The starting design is a 90-residue minibinder of two helices, modelled against the peptidoglycan-associated lipoprotein of Rhodospirillales.

Target sequence: MTDSRRDFLLRFAATALAAGTAGCQSAPEHSELFGDKITPHVVYGVPPNPLGDFVSSVGDKVYFDTDRSLLRADSKAILDRQAEWARRNPAFTFTVEGHADERGTREYNLALAEKRAQTVKMYLAARGVDHKRITVVSYGKERPAALGSNEAAWAQNRRAVTIPHP

Starting design: SKKALLDALDALQIGFKLALHELPEAILDEIRAELRREFEREYGELSEETERRFEAEYRRIHLEFGKGPDAIQAAFDAEIERAQEAVRAL

Computed backbone of the complex, before any changes:
């Protein structure tokens, strides 16, 4: 394998990226109704539990394929519910944690996990959540959800986690 | 109105950032496929060792490639900030 061929592919990819951004993406959805919702979960005699509702009813985690930061269709469905919950709970802010499995260098996984968390943030923003309410953090491969050098563990570690804060 | 212009600039920035996250994945898929074809030309059917070397090389390229979109996004953010400042000064 020659380094000059690899370098050519890298340069070609960068040029193609710069040329290709102009016409391929849909516009983000915009909403005029931010910030005025009261959660419907307050019921007489039952205290509200917004954090439990977030995890159990909405879902706090989305998963990724190996070496990818692109959102899967199932992940977009979860994030749509997260965005709706965030609009209903305007006083909350969020941290999105990015994570990776053990394979690759610490530097590679720190960058990959950062991109995973950023794509979640930008998707939520495109769905009407003020981006200033969302903080991103990357843990790279340093916070595994599952231990083991096998696909089952790796699949559980390739994730982004949304954490609401009152 | 001023608010409408600022809202439009925010929407543009969000849309551009999202596109800049999604487009590189397709390009990286092509790079991975070409890199695999190069390894297969060099070594034939890949052994466990050459597969591991392929993965390491791809991840090196993936990391370096990601620096380009980051720089483009930073430049775009700076232009959006200038436009927002101009609108606020109206």

Every complex described here is a computer model, and every binding outcome is a prediction drawn from such models, with nothing measured.

Along the binder's first helix, I14 rests against target A125 and A126, K17 and L18 against target M122, H21 against target T119, and E22 against target L70. Binder E25 and D29 form salt bridges with target R68, and E25 also hydrogen-bonds to target S69. Binder R32 pairs with target D67.

On the second helix, binder Y58, R59 and H62 gather around that same D67, while R59, H62 and L63 lean on target Y108. Binder D70 pairs with target K115. Like charges also meet, with binder E55 near target D67 and binder R59 near target R103.

Each variant is made from the incumbent, the best design so far, and compared with it.

## Variant 1: A11L+L23T

Binder A11 and L23 lie in the first helix, and neither keeps a consistent hold on the target. What happens when one grows into leucine and the other becomes a small, polar threonine?

Prediction: The pair is computed to be strongly unfavorable, and the starting design stays.

The variant cannot be placed reliably on the target, so there are no new contacts to read. Leucine might crowd its surroundings, or threonine, which branches close to the backbone, might weaken the helix. The two effects cannot be separated.

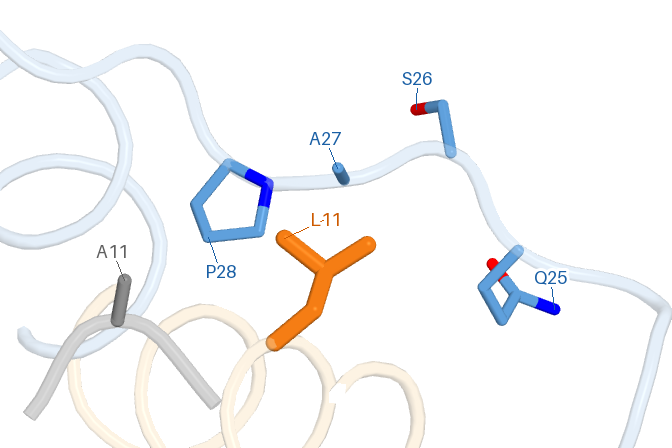
A11L, overlaid on the earlier pose near target Q25, S26, A27 and P28, with the old side chain in gray, the new one in orange and target residues in blue. Dashes in these pictures mark polar contacts in a single prediction; the description keeps to bonds found in a majority of the models.

## Variant 2: A19E+Q84K

Neither binder A19, in the first helix, nor Q84, in the second, has a regular partner on the target. Does it matter if both become charged?

Prediction: The result is computed to be essentially neutral, and neither replacement is kept.

Binder E19 only grazes target Q25, and K84 finds no partner. Elsewhere, binder H21 gains a hydrogen bond to target S69 and a contact with target K115, without a clear benefit. Both charges probably remain in water, where they cost little and add little.

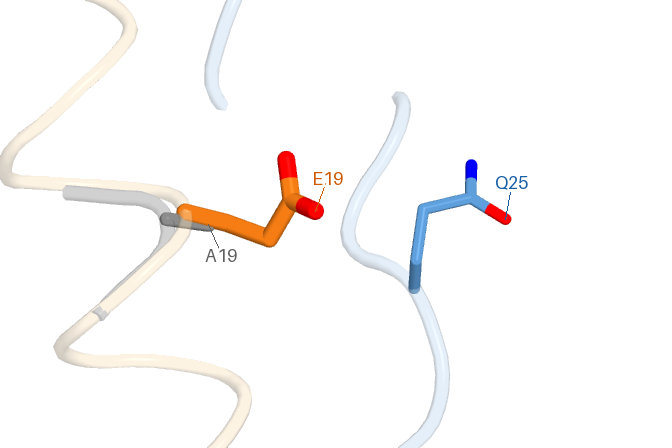
A19E beside target Q25.

## Variant 3: L20N

Binder L20, in the first helix, has no lasting contact with the target. Can a polar asparagine of similar size stand in for it?

Prediction: This single replacement is computed to be highly unfavorable, so leucine remains.

The model gives no trustworthy complex, and the starting contacts do not explain why. Asparagine is a poorer helix former and much less hydrophobic, so it may disturb the fold or spoil a greasy surface that helps the binder settle.

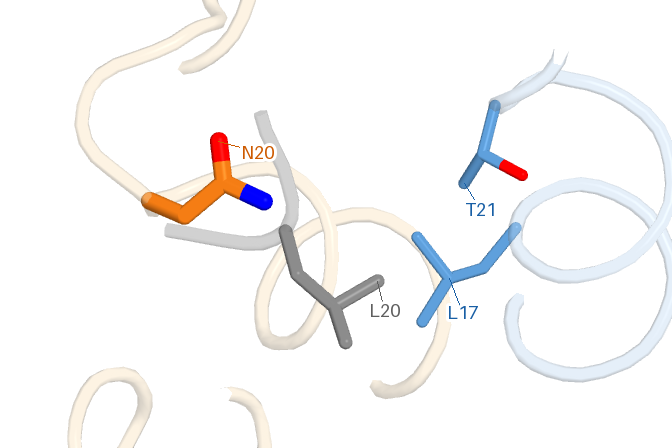
L20N, overlaid on the earlier pose near target L17 and T21.

## Variant 4: E42Y

Binder E42, late in the first helix, just brushes target M1. What does an aromatic ring do in place of its acid?

Prediction: Tyrosine is computed to be very unfavorable, and the starting design is still the incumbent.

No dependable binding arrangement emerges. The ring may be hard to accommodate, or the glutamate may supply a useful polar interaction near the beginning of the target chain. So faint a contact cannot by itself account for so large a loss.

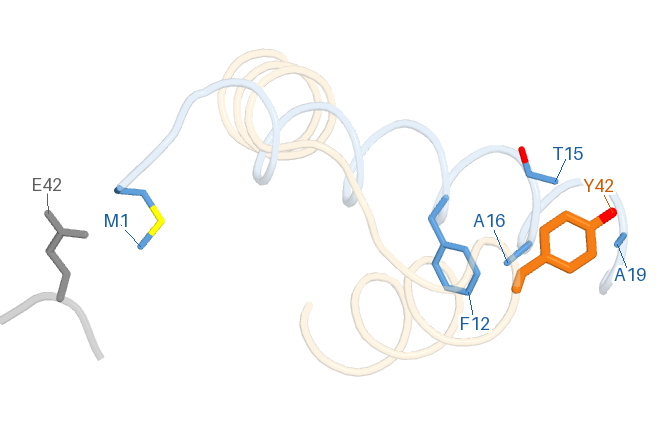
E42Y, overlaid on the earlier pose near target M1, F12, T15, A16 and A19.

## Variant 5: P24L

Binder P24 sits within the first helix, beside E25, and makes no sustained contact with the target. How does the design respond to leucine here?

Prediction: P24L is computed to be favorable and becomes the incumbent.

Leucine only skims target K115, but the binder changes its seating. Binder H21 now lies against target S69 and hydrogen-bonds to both its side chain and its backbone. Proline lacks the backbone NH that helical hydrogen bonding uses, so removing it plausibly lets the helix present its neighboring residues better. That seems a likelier reason than leucine's own light contact.

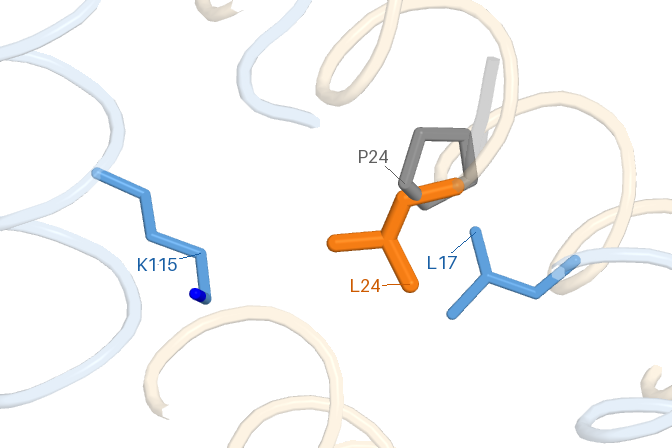
P24L with target L17 and K115.

## Variant 6: A19R+R32K

In this incumbent, binder A19 grazes target C24, and binder R32 forms a salt bridge with target D67. What follows from placing arginine at 19 and lysine at 32?

Prediction: The combination is computed to be neutral, and the P24L design stays.

Binder R19 rests against target C24, K32 preserves the bridge to D67, and the binder moves somewhat. Position 32 appears able to use either positive side chain, although small opposing effects could hide within the pair.

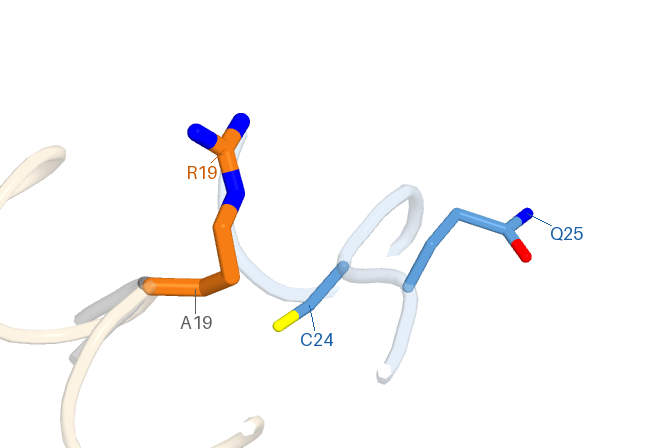
A19R near target C24 and Q25.

## Variant 7: Q84K

Binder Q84, toward the end of the second helix, still has no regular target partner. What does lysine do there on its own?

Prediction: Little change is computed, and glutamine is retained.

The binder's placement alters, but K84 stays clear of the target. Together with variant 2, this suggests a position outside the interface that accepts either of these long, polar side chains.

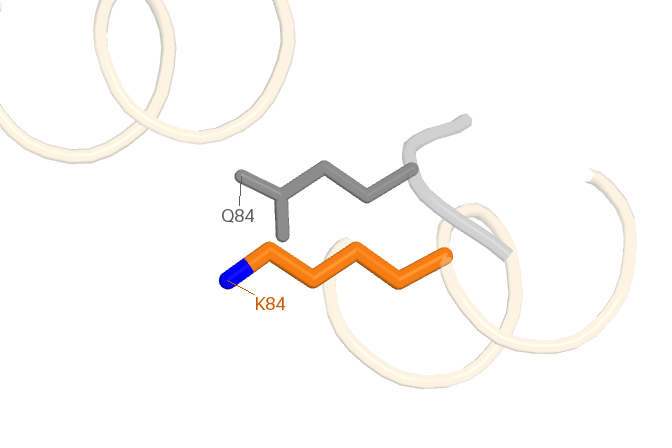
Q84K, with no target residue close enough to be drawn.

## Variant 8: K17I

Binder K17, in the first helix, lies against target M122. How does a branched hydrocarbon compare with lysine's long, charged chain?

Prediction: Isoleucine is computed to be favorable, and the incumbent now carries K17I+P24L.

Binder I17 keeps the contact with M122, while binder H21 loses its hydrogen bond to the backbone of target S69. Methionine is nonpolar, so an uncharged, hydrophobic neighbor probably suits it better. The partner is unchanged, and the gain seems to come from the chemistry of the contact.

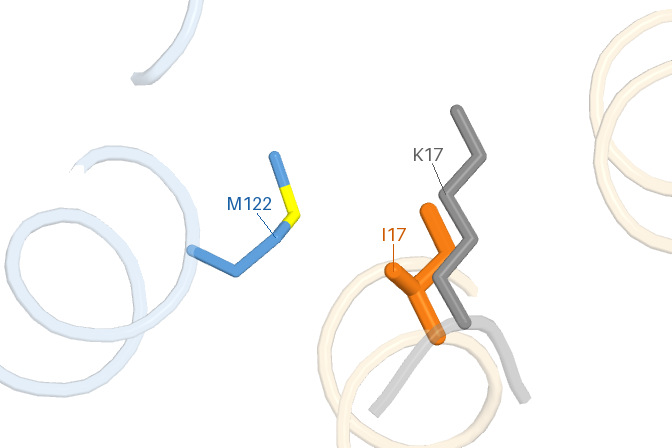
K17I beside target M122.

## Variant 9: L24K+E25V

Binder L24 skims target K115, while binder E25 hydrogen-bonds to target S69 and rests against target L70. What if the first becomes positive and the second nonpolar?

Prediction: Together they are computed to be sharply unfavorable, and both are discarded.

The model finds no convincing way to dock this variant. Valine cannot make glutamate's side-chain hydrogen bond, and lysine could bring a repelling charge near target K115. Either might contribute, but neither replacement is tested alone.

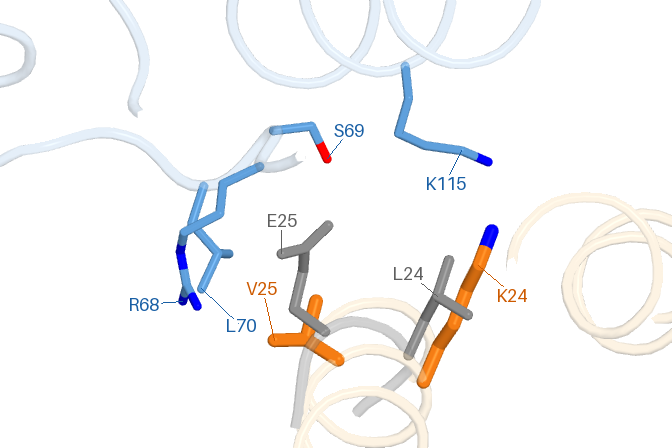
L24K+E25V, overlaid on the earlier pose near target R68, S69, L70 and K115.

## Variant 10: A19R

Binder A19 has no persistent target contact in the present incumbent. What does arginine do there without an accompanying replacement?

Prediction: On its own, A19R is computed to be neutral and is not adopted.

Binder R19 reaches target Q25. Binder I27 also gains contacts with target A16 and L17, and binder E38 with target M1. More contacts evidently need not mean tighter predicted binding, and position 19 looks like a tolerant site at the rim.

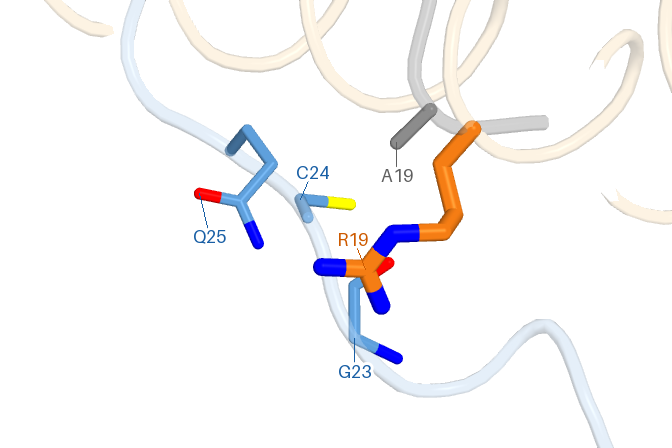
A19R near target G23, C24 and Q25.

## Variant 11: R53E

Binder R53, in the second helix, does not engage the target in any consistent way. Does reversing its charge make a difference?

Prediction: The computed outcome is effectively unchanged, so arginine stays.

Binder E53 also goes without a target partner. Both residues suit a helix and both are comfortable in water, which probably explains the indifference.

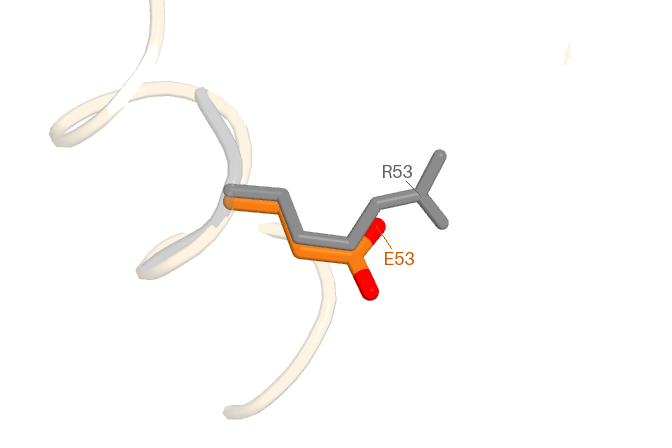
R53E, with no target residue close enough to be drawn.

## Variant 12: I17F+A19R

Binder I17 lies against target M122, and binder A19 has no settled partner. What comes of an aromatic ring at 17 together with arginine at 19?

Prediction: This pair is computed to be favorable, and both replacements join P24L in the new incumbent.

Binder F17 spreads across target Q118, T119 and M122, and binder H21 regains its hydrogen bond to the backbone of target S69. Binder R19 holds no regular contact. Since A19R alone is neutral on the same incumbent, phenylalanine is the likely source of the gain. It stays hydrophobic like isoleucine while covering more of the target helix.

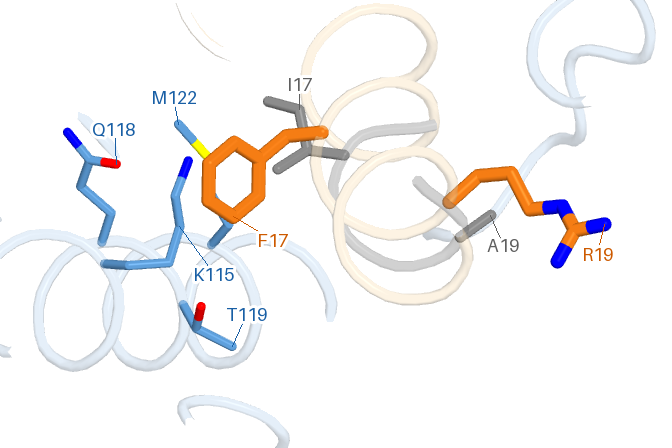
I17F+A19R with target K115, Q118, T119 and M122.

## Variant 13: E64R

Binder E64, in the second helix, has only a glancing contact with target L10. How does a longer side chain of opposite charge fare?

Prediction: Arginine is computed to be neither favorable nor unfavorable, and the incumbent holds.

Binder R64 lies more fully against L10, presumably through the hydrocarbon part of its chain. Leucine offers no partner for the charged tip, which may be why the closer contact brings no clear reward.

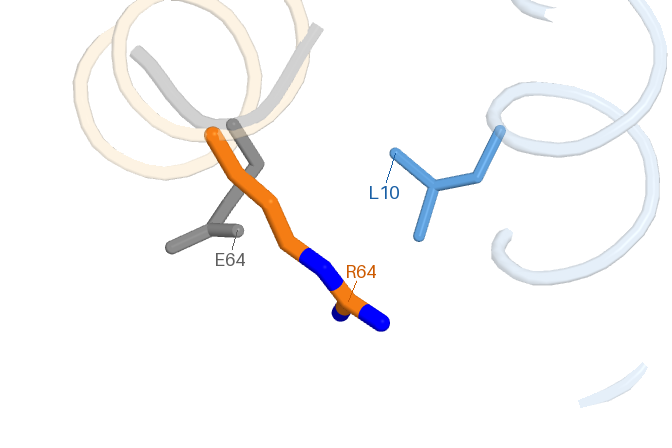
E64R beside target L10.

## Variant 14: I61R+F65E

On the second helix, binder I61 rests against target R6 and L10, and binder F65 against target A13 and L17. What happens when both take on a charge?

Prediction: The double replacement is computed to be strongly unfavorable, and I61 and F65 remain.

No reliable complex is obtained. The original residues cover a largely nonpolar face of the target's first helix, where burying charges would be costly. Arginine at 61 could also repel target R6. How the loss divides between the two is unknown.

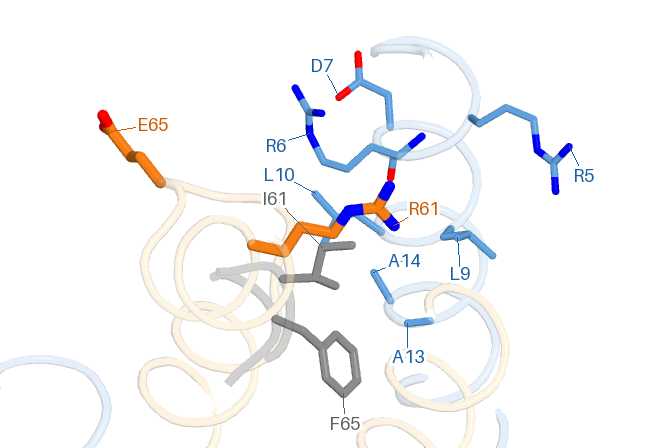
I61R+F65E, overlaid on the earlier pose near target R5, R6, D7, L9, L10, A13 and A14.

## Variant 15: E64N

Binder E64 still just brushes target L10. What does a shorter, uncharged asparagine do there?

Prediction: E64N is computed to be neutral, leaving the incumbent in place.

Binder N64 has no lasting target contact, and binder E25 loses its hydrogen bond to the backbone of target S69. With glutamate, arginine and asparagine faring alike, position 64 probably contributes little to predicted binding.

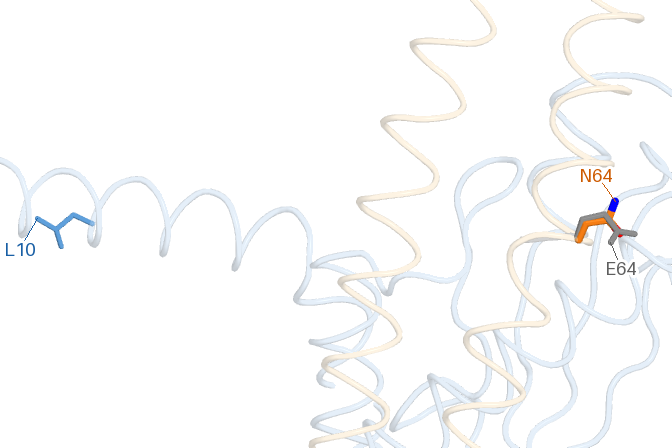
E64N near target L10.

## What the target wants

The best design overall is variant 12, which differs from the start by K17F+A19R+P24L. It is computed to be far more favorable than the starting design, and its interface is modelled with confidence.

Final design: SKKALLDALDALQIGFFLRLHELLEAILDEIRAELRREFEREYGELSEETERRFEAEYRRIHLEFGKGPDAIQAAFDAEIERAQEAVRAL

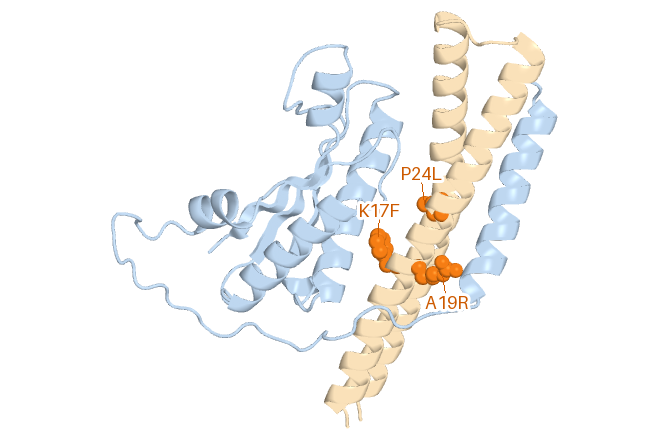
The whole final complex, with the target in pale blue, the binder in pale orange and the side chains that differ from the start as orange spheres.

The predictions favor a broad hydrophobic side chain at binder position 17, with phenylalanine covering target Q118, T119 and M122 and binder I14 and L18 extending the patch. At position 24 they favor leucine over proline, probably for the sake of the helix.

They also favor keeping a nonpolar surface against the target's first helix. In the final model, binder L20, L23, I27, I31, I61 and F65 all meet that helix, and binder E42 hydrogen-bonds to the backbone of target M1. These contacts may explain why some positions that look idle at the start prove sensitive.

Around the target loop from D67 to L70, the modelled interface relies on polar partners. Binder H21 and E25 hydrogen-bond to target S69, binder E25 and D29 pair with target R68, and binder R59 and H62 engage target D67. Of these, only E25 is varied, and only in a pair. Binder positions 19, 53, 64 and 84 tolerate the replacements tried.

The predictions argue against asparagine at binder position 20, tyrosine at 42, and the pairs A11L+L23T, L24K+E25V and I61R+F65E. They favor a binder that covers the target's helices with hydrophobic side chains and meets its loop with hydrogen bonds and complementary charges.